A nanobody against a sturgeon zona pellucida protein

The target was the zona pellucida sperm-binding protein 1/4 Ig-like domain-containing protein of Acipenser ruthenus, possibly just one domain of it.

Target sequence: MMLKVPKDEFIDLTIKFLVVDANGRYVFAEHIASQCKYSVKKDLDESWLFETAYDGCYVQMEGNQASLQVVLLATAADGRIEITENVPVKCIITTDVEPHPTDYPMNRFTMGDPLYC

Starting nanobody: QVQLVETGGGLVQAGGSLRLSCAASGNNVSDSINGWYRQAPGKQRELVAAILSRGNIKYADSVQGRFTISRDNAKNAVYLQMNSLTPEDTAVYFCNALDPLADEDDDDYNYWGQGTQVTVSS

Here is the predicted structure of the unmutated complex.
């Protein structure tokens, strides 16, 4: 499962990802990445990329649908939180379709798209 | 070092109100993700309310419309106004702060207060 944020969305801001546990607790994905099978990095095109295995922490499996509640943070260099966006990442796993990276919507501050795979 | 201290807990009748206060030191509440969590006996600690940013506030479904989270940057404090209380709101309430500037190798990114007891009698 992956969420990709194009480099042009948040000029001069640092992107961080929160995940939400089963009790609604917010945790920084980068602080638990190694134990939770997450990857938080810049991709080759300098986009921000969040990835998780389907058995990563807090990934909910319901039939062939995987879901994870993510919050996108954009912070200034002084630590001020400028933007927050709730991102319900959802993937439908099918045997006939090769999984591909989920694109971030081109609408800069509109998140809530149903599928990030 | 960041420290969080909760006050304002106590015993209240059902239908009553309480206001919890979280005094923070060693950080700026405006530069953190602030939350209130609660833990009832035999249950896990659960989200009550969080301020993710200015204008982005999340409430648990069970408290929506009854509770209001706020913060005062000048006093470096976070508040929880609790109205229309029921016995099901009985729990220890914890203030939480997440530091978005903490590096991935830093153990000091997630801070909790000691908790304040709220008891709602029928």

The target's site lay mostly on strands, with Tyr26, Phe28, Val71 and Leu73 offering hydrophobic surface and Arg25, Thr84 and Asn86 offering polar partners. Its loop from Asp78 to Ile81 and the helical His31 also took part. The nanobody engaged mainly through CDR2 and CDR3, while its framework met target residues Asn23 to Arg25.

Numbering is sequential along each chain and follows no antibody scheme, and every edit was to the nanobody. All structures and binding effects described here were computed, and none was measured.

1. The first design put valine in place of Leu52 and threonine in place of Asn56, both in CDR2. The leucine had rested against the target's Tyr26, Val71 and Thr84, and the asparagine had hydrogen-bonded to Thr84. The result was inferior by the score, so the starting nanobody remained the current lead. No reliable pose emerged, though the shorter, β-branched side chains may have failed to reach the old partners.

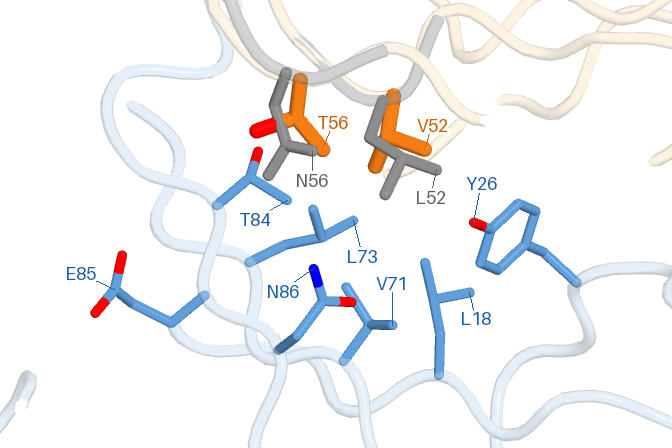
Valine in place of Leu52 and threonine in place of Asn56, with old side chains gray, new ones orange, and target residues including Tyr26, Val71 and Thr84 blue. Here and below, any dashes link polar atoms that lie close in one sampled model; some don't hold up in repeat predictions, and the text doesn't count them.

2. In CDR3, tryptophan went in place of Pro100 and glutamate in place of Asp103. The proline had touched the target's Phe28, Thr75 and Ile81, and the aspartate's backbone had hydrogen-bonded to its His31. The modelled interaction got stronger, and this design became the current lead. Trp100 lay against target residues Phe28, Leu73 and Ile81, while Glu103 held no lasting contact. The nanobody's Tyr37, Tyr109 and Asn110 also gained contacts with the target's Gly24, Phe28 and Arg25, respectively. The broad indole probably covered the hydrophobic patch better, although this design alone could not separate the edits.

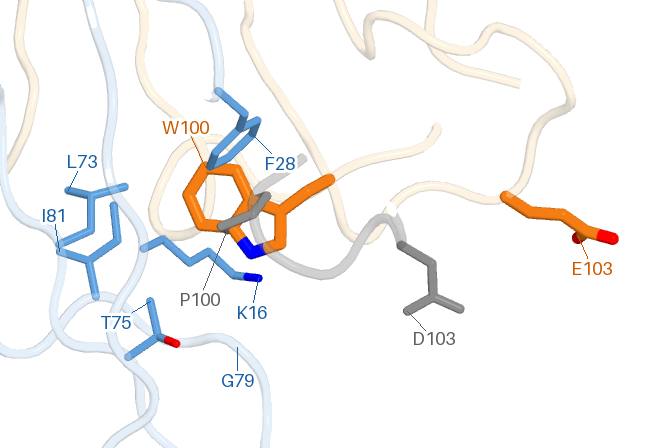
Tryptophan in place of Pro100 and glutamate in place of Asp103, with the target's Phe28, Leu73, Thr75 and Ile81.

3. Next came tyrosine in place of Leu98 and histidine in place of Asp108, both in CDR3. Leu98 had sat against the target's Tyr26 and Phe28, whereas Asp108 only grazed its Arg25 and His31. The pair was expected to reduce affinity greatly. The complex could not be modelled with confidence, so crowding of the target's rings by the larger tyrosine was only a possible cause.

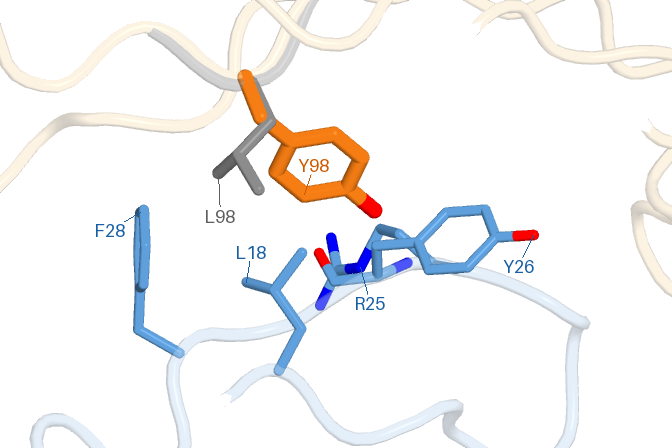
Tyrosine in place of Leu98, laid onto the earlier design's pose beside target residues Tyr26 and Phe28.

4. This design carried asparagine in place of Asp31 in CDR1 and arginine in place of Leu101 in CDR3. The aspartate had brushed the target's Arg80, and the leucine had leaned on its Gly79. A large predicted loss followed, with no trustworthy pose. Both edits made the nanobody more positive near the target's Arg80, which may have caused repulsion.

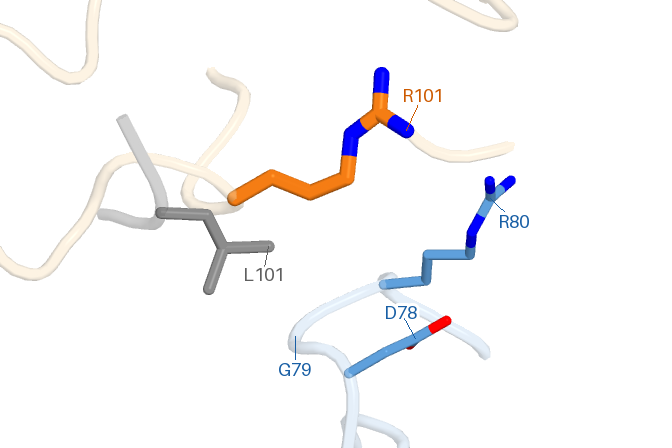
Arginine in place of Leu101, with the target's Asp78, Gly79 and Arg80.

5. A single edit put valine in place of Trp100, whose ring had covered the target's Phe28, Leu73 and Ile81. The design was expected to be a much weaker binder. Valine touched Phe28, Thr75 and Ile81, just as proline had, and the nanobody's Tyr109 lost the target's Phe28 amid other rearrangements. This suggested that the patch needed a large side chain and that hydrophobicity alone was insufficient.

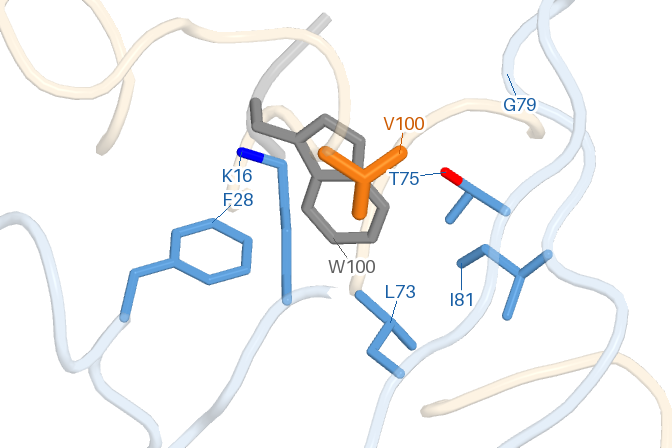
Valine in place of Trp100, among target residues Phe28, Leu73, Thr75 and Ile81.

6. Asparagine went in place of Lys58 in CDR2, and aspartate in place of Asn110 in CDR3. The lysine had scarcely reached the target's Tyr26, while Asn110 had rested on its Arg25. These edits were expected to enhance affinity greatly, and both joined the current lead. Asn58 hydrogen-bonded to the target's Tyr26 and Asn86, and Asp110 formed a salt bridge with its Arg25. The nanobody's Trp100 also gained a hydrogen bond to the target's backbone at Gly79. Each edit seemed to turn a loose contact into a specific polar one, but their shares of the gain were unknown.

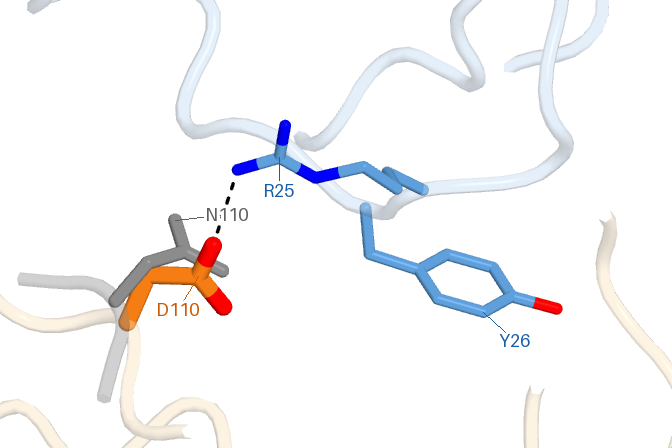
Aspartate in place of Asn110, with the target's Arg25 and Tyr26.

7. The next design had asparagine in place of Leu101, which had lain against the target's Gly79. The modelled interaction got much weaker. Asn101 made only glancing contact there, and neighbouring Trp100 lost its hydrogen bond to the same glycine. Leucine's nonpolar bulk probably helped seat this part of CDR3 on the target's loop.

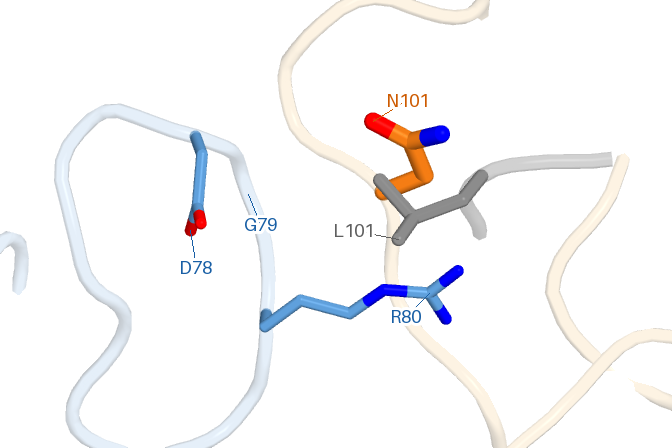
Asparagine in place of Leu101, beside the target's loop at Asp78, Gly79 and Arg80.

8. CDR2 received threonine in place of Ser53 and glycine in place of Asn58. The serine had hydrogen-bonded to the target's Thr84, and the asparagine to its Tyr26 and Asn86. By the score this design was far inferior, and its placement on the target was uncertain. Glycine could not supply asparagine's side-chain bonds, and threonine's extra methyl may have fitted poorly.

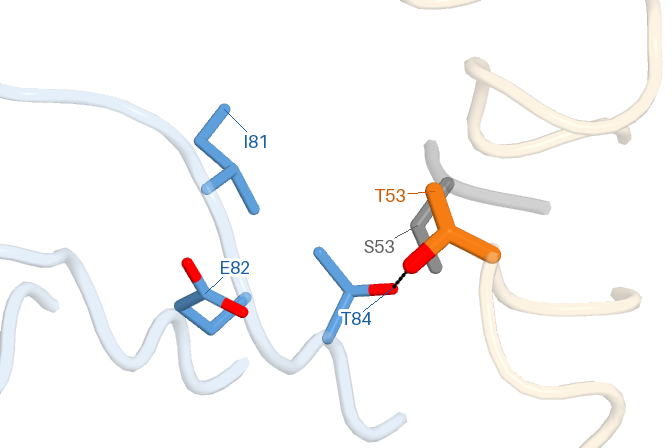
Threonine in place of Ser53, with target residues Ile81, Glu82 and Thr84.

9. Threonine in place of Ser32 in CDR1 was paired with serine in place of Asn56. Ser32 had skimmed the target's Ile81, while Asn56 had hydrogen-bonded to its Asn86 and to both the side chain and backbone of its Thr84. The predicted loss was large. Thr32 found no stable partner, and Ser56 only brushed the target's Glu85 and Asn86. The nanobody's Leu52, Ser53 and Leu98 also lost some packing. Serine was probably too short to bridge to the strand, though the CDR1 edit may have contributed.

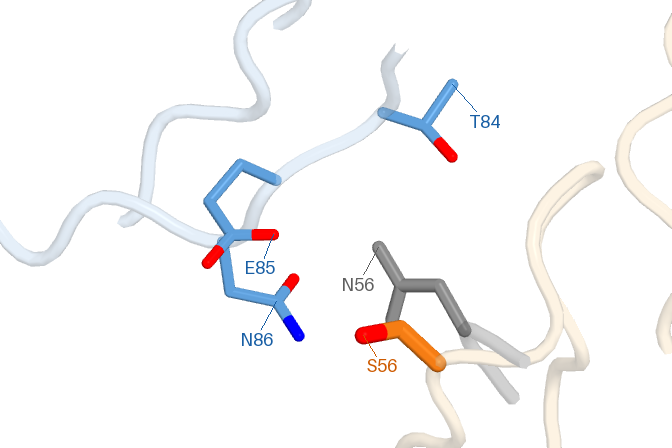
Serine in place of Asn56, alongside the target's Thr84, Glu85 and Asn86.

10. Valine was tried in place of Trp100 again, now with Asn58 and Asp110 present. Here the tryptophan had bonded to the target's Gly79 backbone as well as covering its Phe28, Leu73 and Ile81. The edit was expected to reduce affinity. Valine kept Leu73 and Ile81 and made a backbone hydrogen bond to the target's Lys16, but gave up Phe28 and Gly79. The likely explanation was that it lacked both the indole's reach and its NH donor.

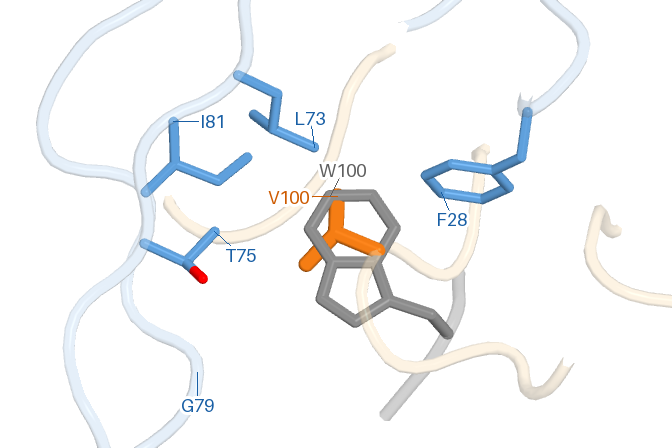
Valine in place of Trp100, with the target's Phe28, Leu73, Gly79 and Ile81.

11. This design combined glycine in place of Ala50 in CDR2 with phenylalanine in place of Leu98. Both old residues had touched the target's Tyr26, and the leucine also its Phe28. A much weaker binder was expected. Phe98 kept those partners and added the target's Leu18, but Gly50 lost contact and the nanobody's Asn56 lost hydrogen bonds to target residues Thr84 and Asn86. Either the missing methyl or the bulkier ring could have unsettled CDR2.

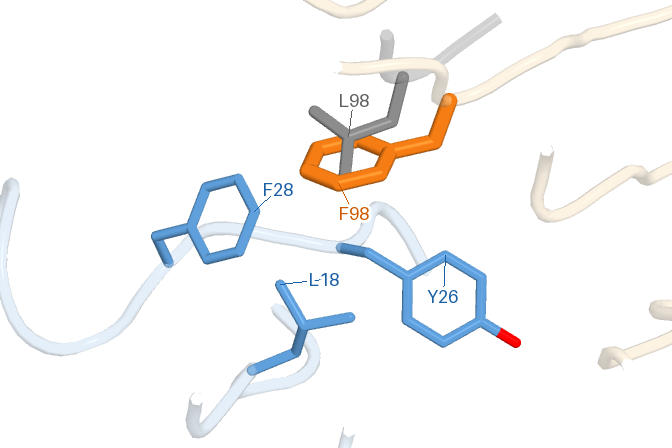
Phenylalanine in place of Leu98, with target residues Leu18, Tyr26 and Phe28.

12. Histidine went in place of Ser53 and tryptophan in place of Asn58, at positions that had hydrogen-bonded to the target's Thr84, Tyr26 and Asn86. The design was far inferior by the score. No dependable binding geometry was found, perhaps because rings could not fit where small polar groups had been.

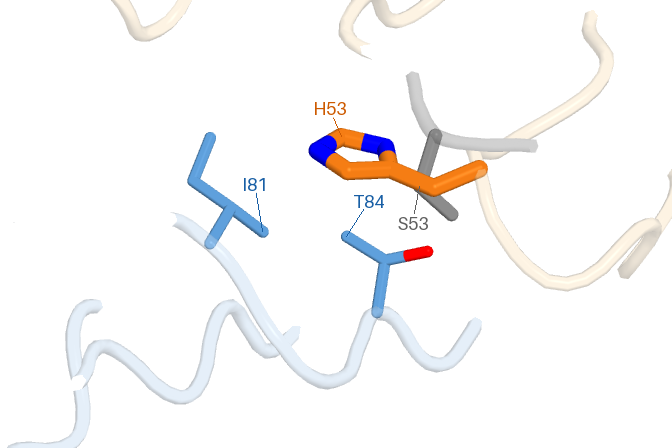
Histidine in place of Ser53, near the target's Ile81 and Thr84.

13. The next edits were phenylalanine in place of Ser30 in CDR1 and tyrosine in place of Arg54 in CDR2. The serine had only grazed the target's Ile81, and the arginine had no regular partner. The modelled interaction became much weaker. Neither ring settled on the target, and although a few contacts appeared elsewhere, the nanobody's Ser53, Asn56 and Asn58 lost hydrogen bonds to the target's Thr84 or Asn86. The effect seemed indirect, and the contacts did not reveal its cause.

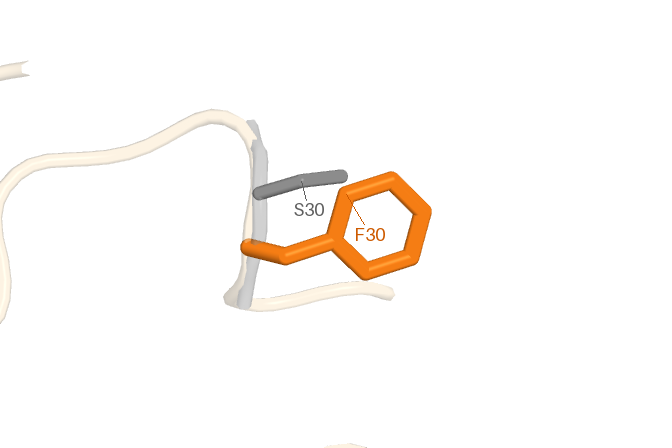
Phenylalanine in place of Ser30, with the old binder laid onto the new pose and no target residue close enough to draw.

14. Glutamate in place of Leu52 came with phenylalanine in place of Leu101. Leu52 had nestled among the target's Tyr26, Val71 and Thr84, and Leu101 against its Gly79. The outcome was a large predicted loss. In a shifted pose, Glu52 hydrogen-bonded to the target's Tyr26 and Asn86, while Phe101 stayed on Gly79 and added a bond between backbones. However, the nanobody's Asn56 and Asn58 lost hydrogen bonds. Glutamate may have competed for their partners while bringing charge into a hydrophobic spot, although its effect was not isolated.

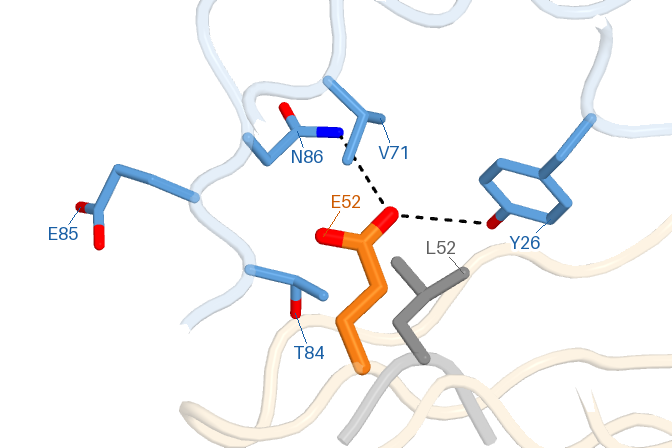
Glutamate in place of Leu52, with the target's Tyr26, Val71, Thr84 and Asn86.

15. Another design put aspartate in place of Arg54 and tryptophan in place of Asn58. The arginine had made no persistent contact, whereas the asparagine had bonded to the target's Tyr26 and Asn86. Together the edits were expected to reduce affinity sharply, and the pose was unresolved. Losing the asparagine's bonds was a plausible cause, as in designs 8 and 12, but the charge reversal could also have mattered.

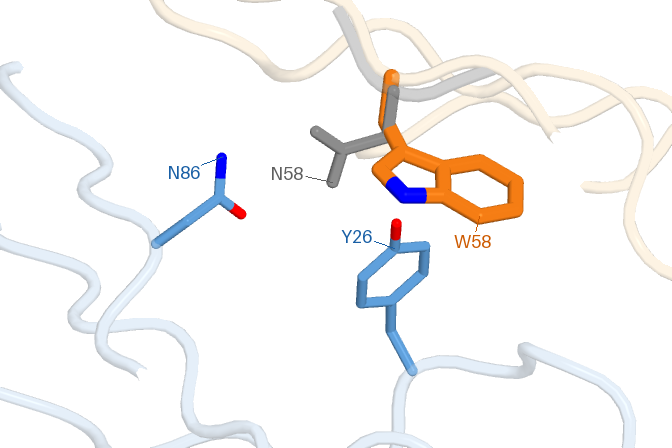
Tryptophan in place of Asn58, laid onto the earlier design's pose beside the target's Tyr26 and Asn86.

16. Proline went in place of Glu104, a CDR3 residue with no consistent target contact in the current lead. The design was superior by the score and became the current lead. Pro104 had no steady partner either, so the contacts did not explain the gain. Proline may have stiffened the loop, or removing a charge from this acidic stretch may have helped.

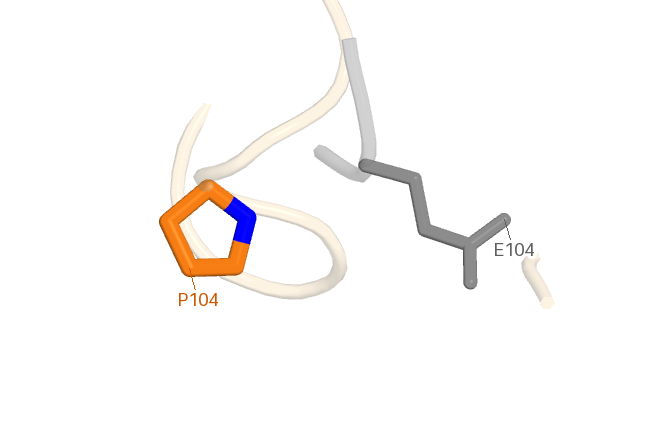
Proline in place of Glu104, with the old binder laid onto the new pose and no target residue near enough to show.

Design 16 was the best overall and was expected to be a much stronger binder than the start, with a confidently predicted interface. It carried Asn58, Trp100, Glu103, Pro104 and Asp110 as its edits.

Final nanobody: QVQLVETGGGLVQAGGSLRLSCAASGNNVSDSINGWYRQAPGKQRELVAAILSRGNINYADSVQGRFTISRDNAKNAVYLQMNSLTPEDTAVYFCNALDWLAEPDDDDYDYWGQGTQVTVSS

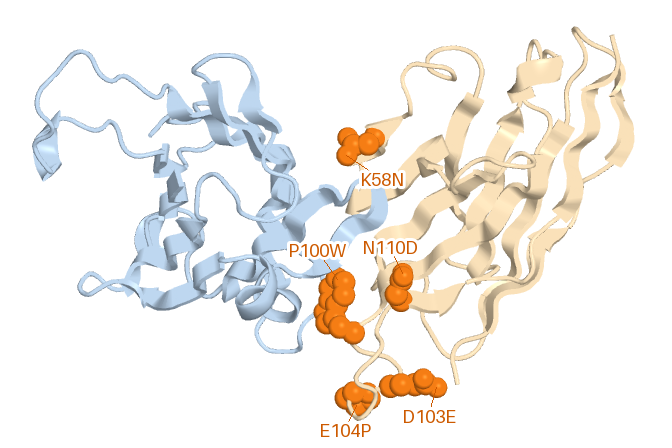
The whole final complex, with the target pale blue, the nanobody pale orange, and side chains that differ from the start as orange spheres.

The predictions favored a hydrophobic centre with well-matched polar contacts around it. In CDR3, that meant tryptophan at 100 over the target's Phe28, Leu73 and Ile81, leucine at 98 against its Tyr26 and Phe28, and leucine at 101 on its Gly79. In CDR2, it meant nonpolar Ala50 and Leu52 against the target's Tyr26, with the small polar Ser53, Asn56 and Asn58 bonding to its Thr84, Asn86 and Tyr26. In the final model, the nanobody's Asp110 and Asp31 formed salt bridges with the target's Arg25 and Arg80, and its framework Tyr37, Leu47 and Trp112 held the target from Asn23 to Arg25. Away from the contacts, proline was preferred to glutamate at 104.

The clearest things to avoid, each predicted from a single edit, were valine at 100 and asparagine at 101. Paired edits argued less directly against resizing the CDR2 contact residues, placing charge at 52 or a ring at 98, and adding positive charge near the target's Arg80. New contacts gave no predicted benefit in any design that also lost CDR2's existing hydrogen bonds.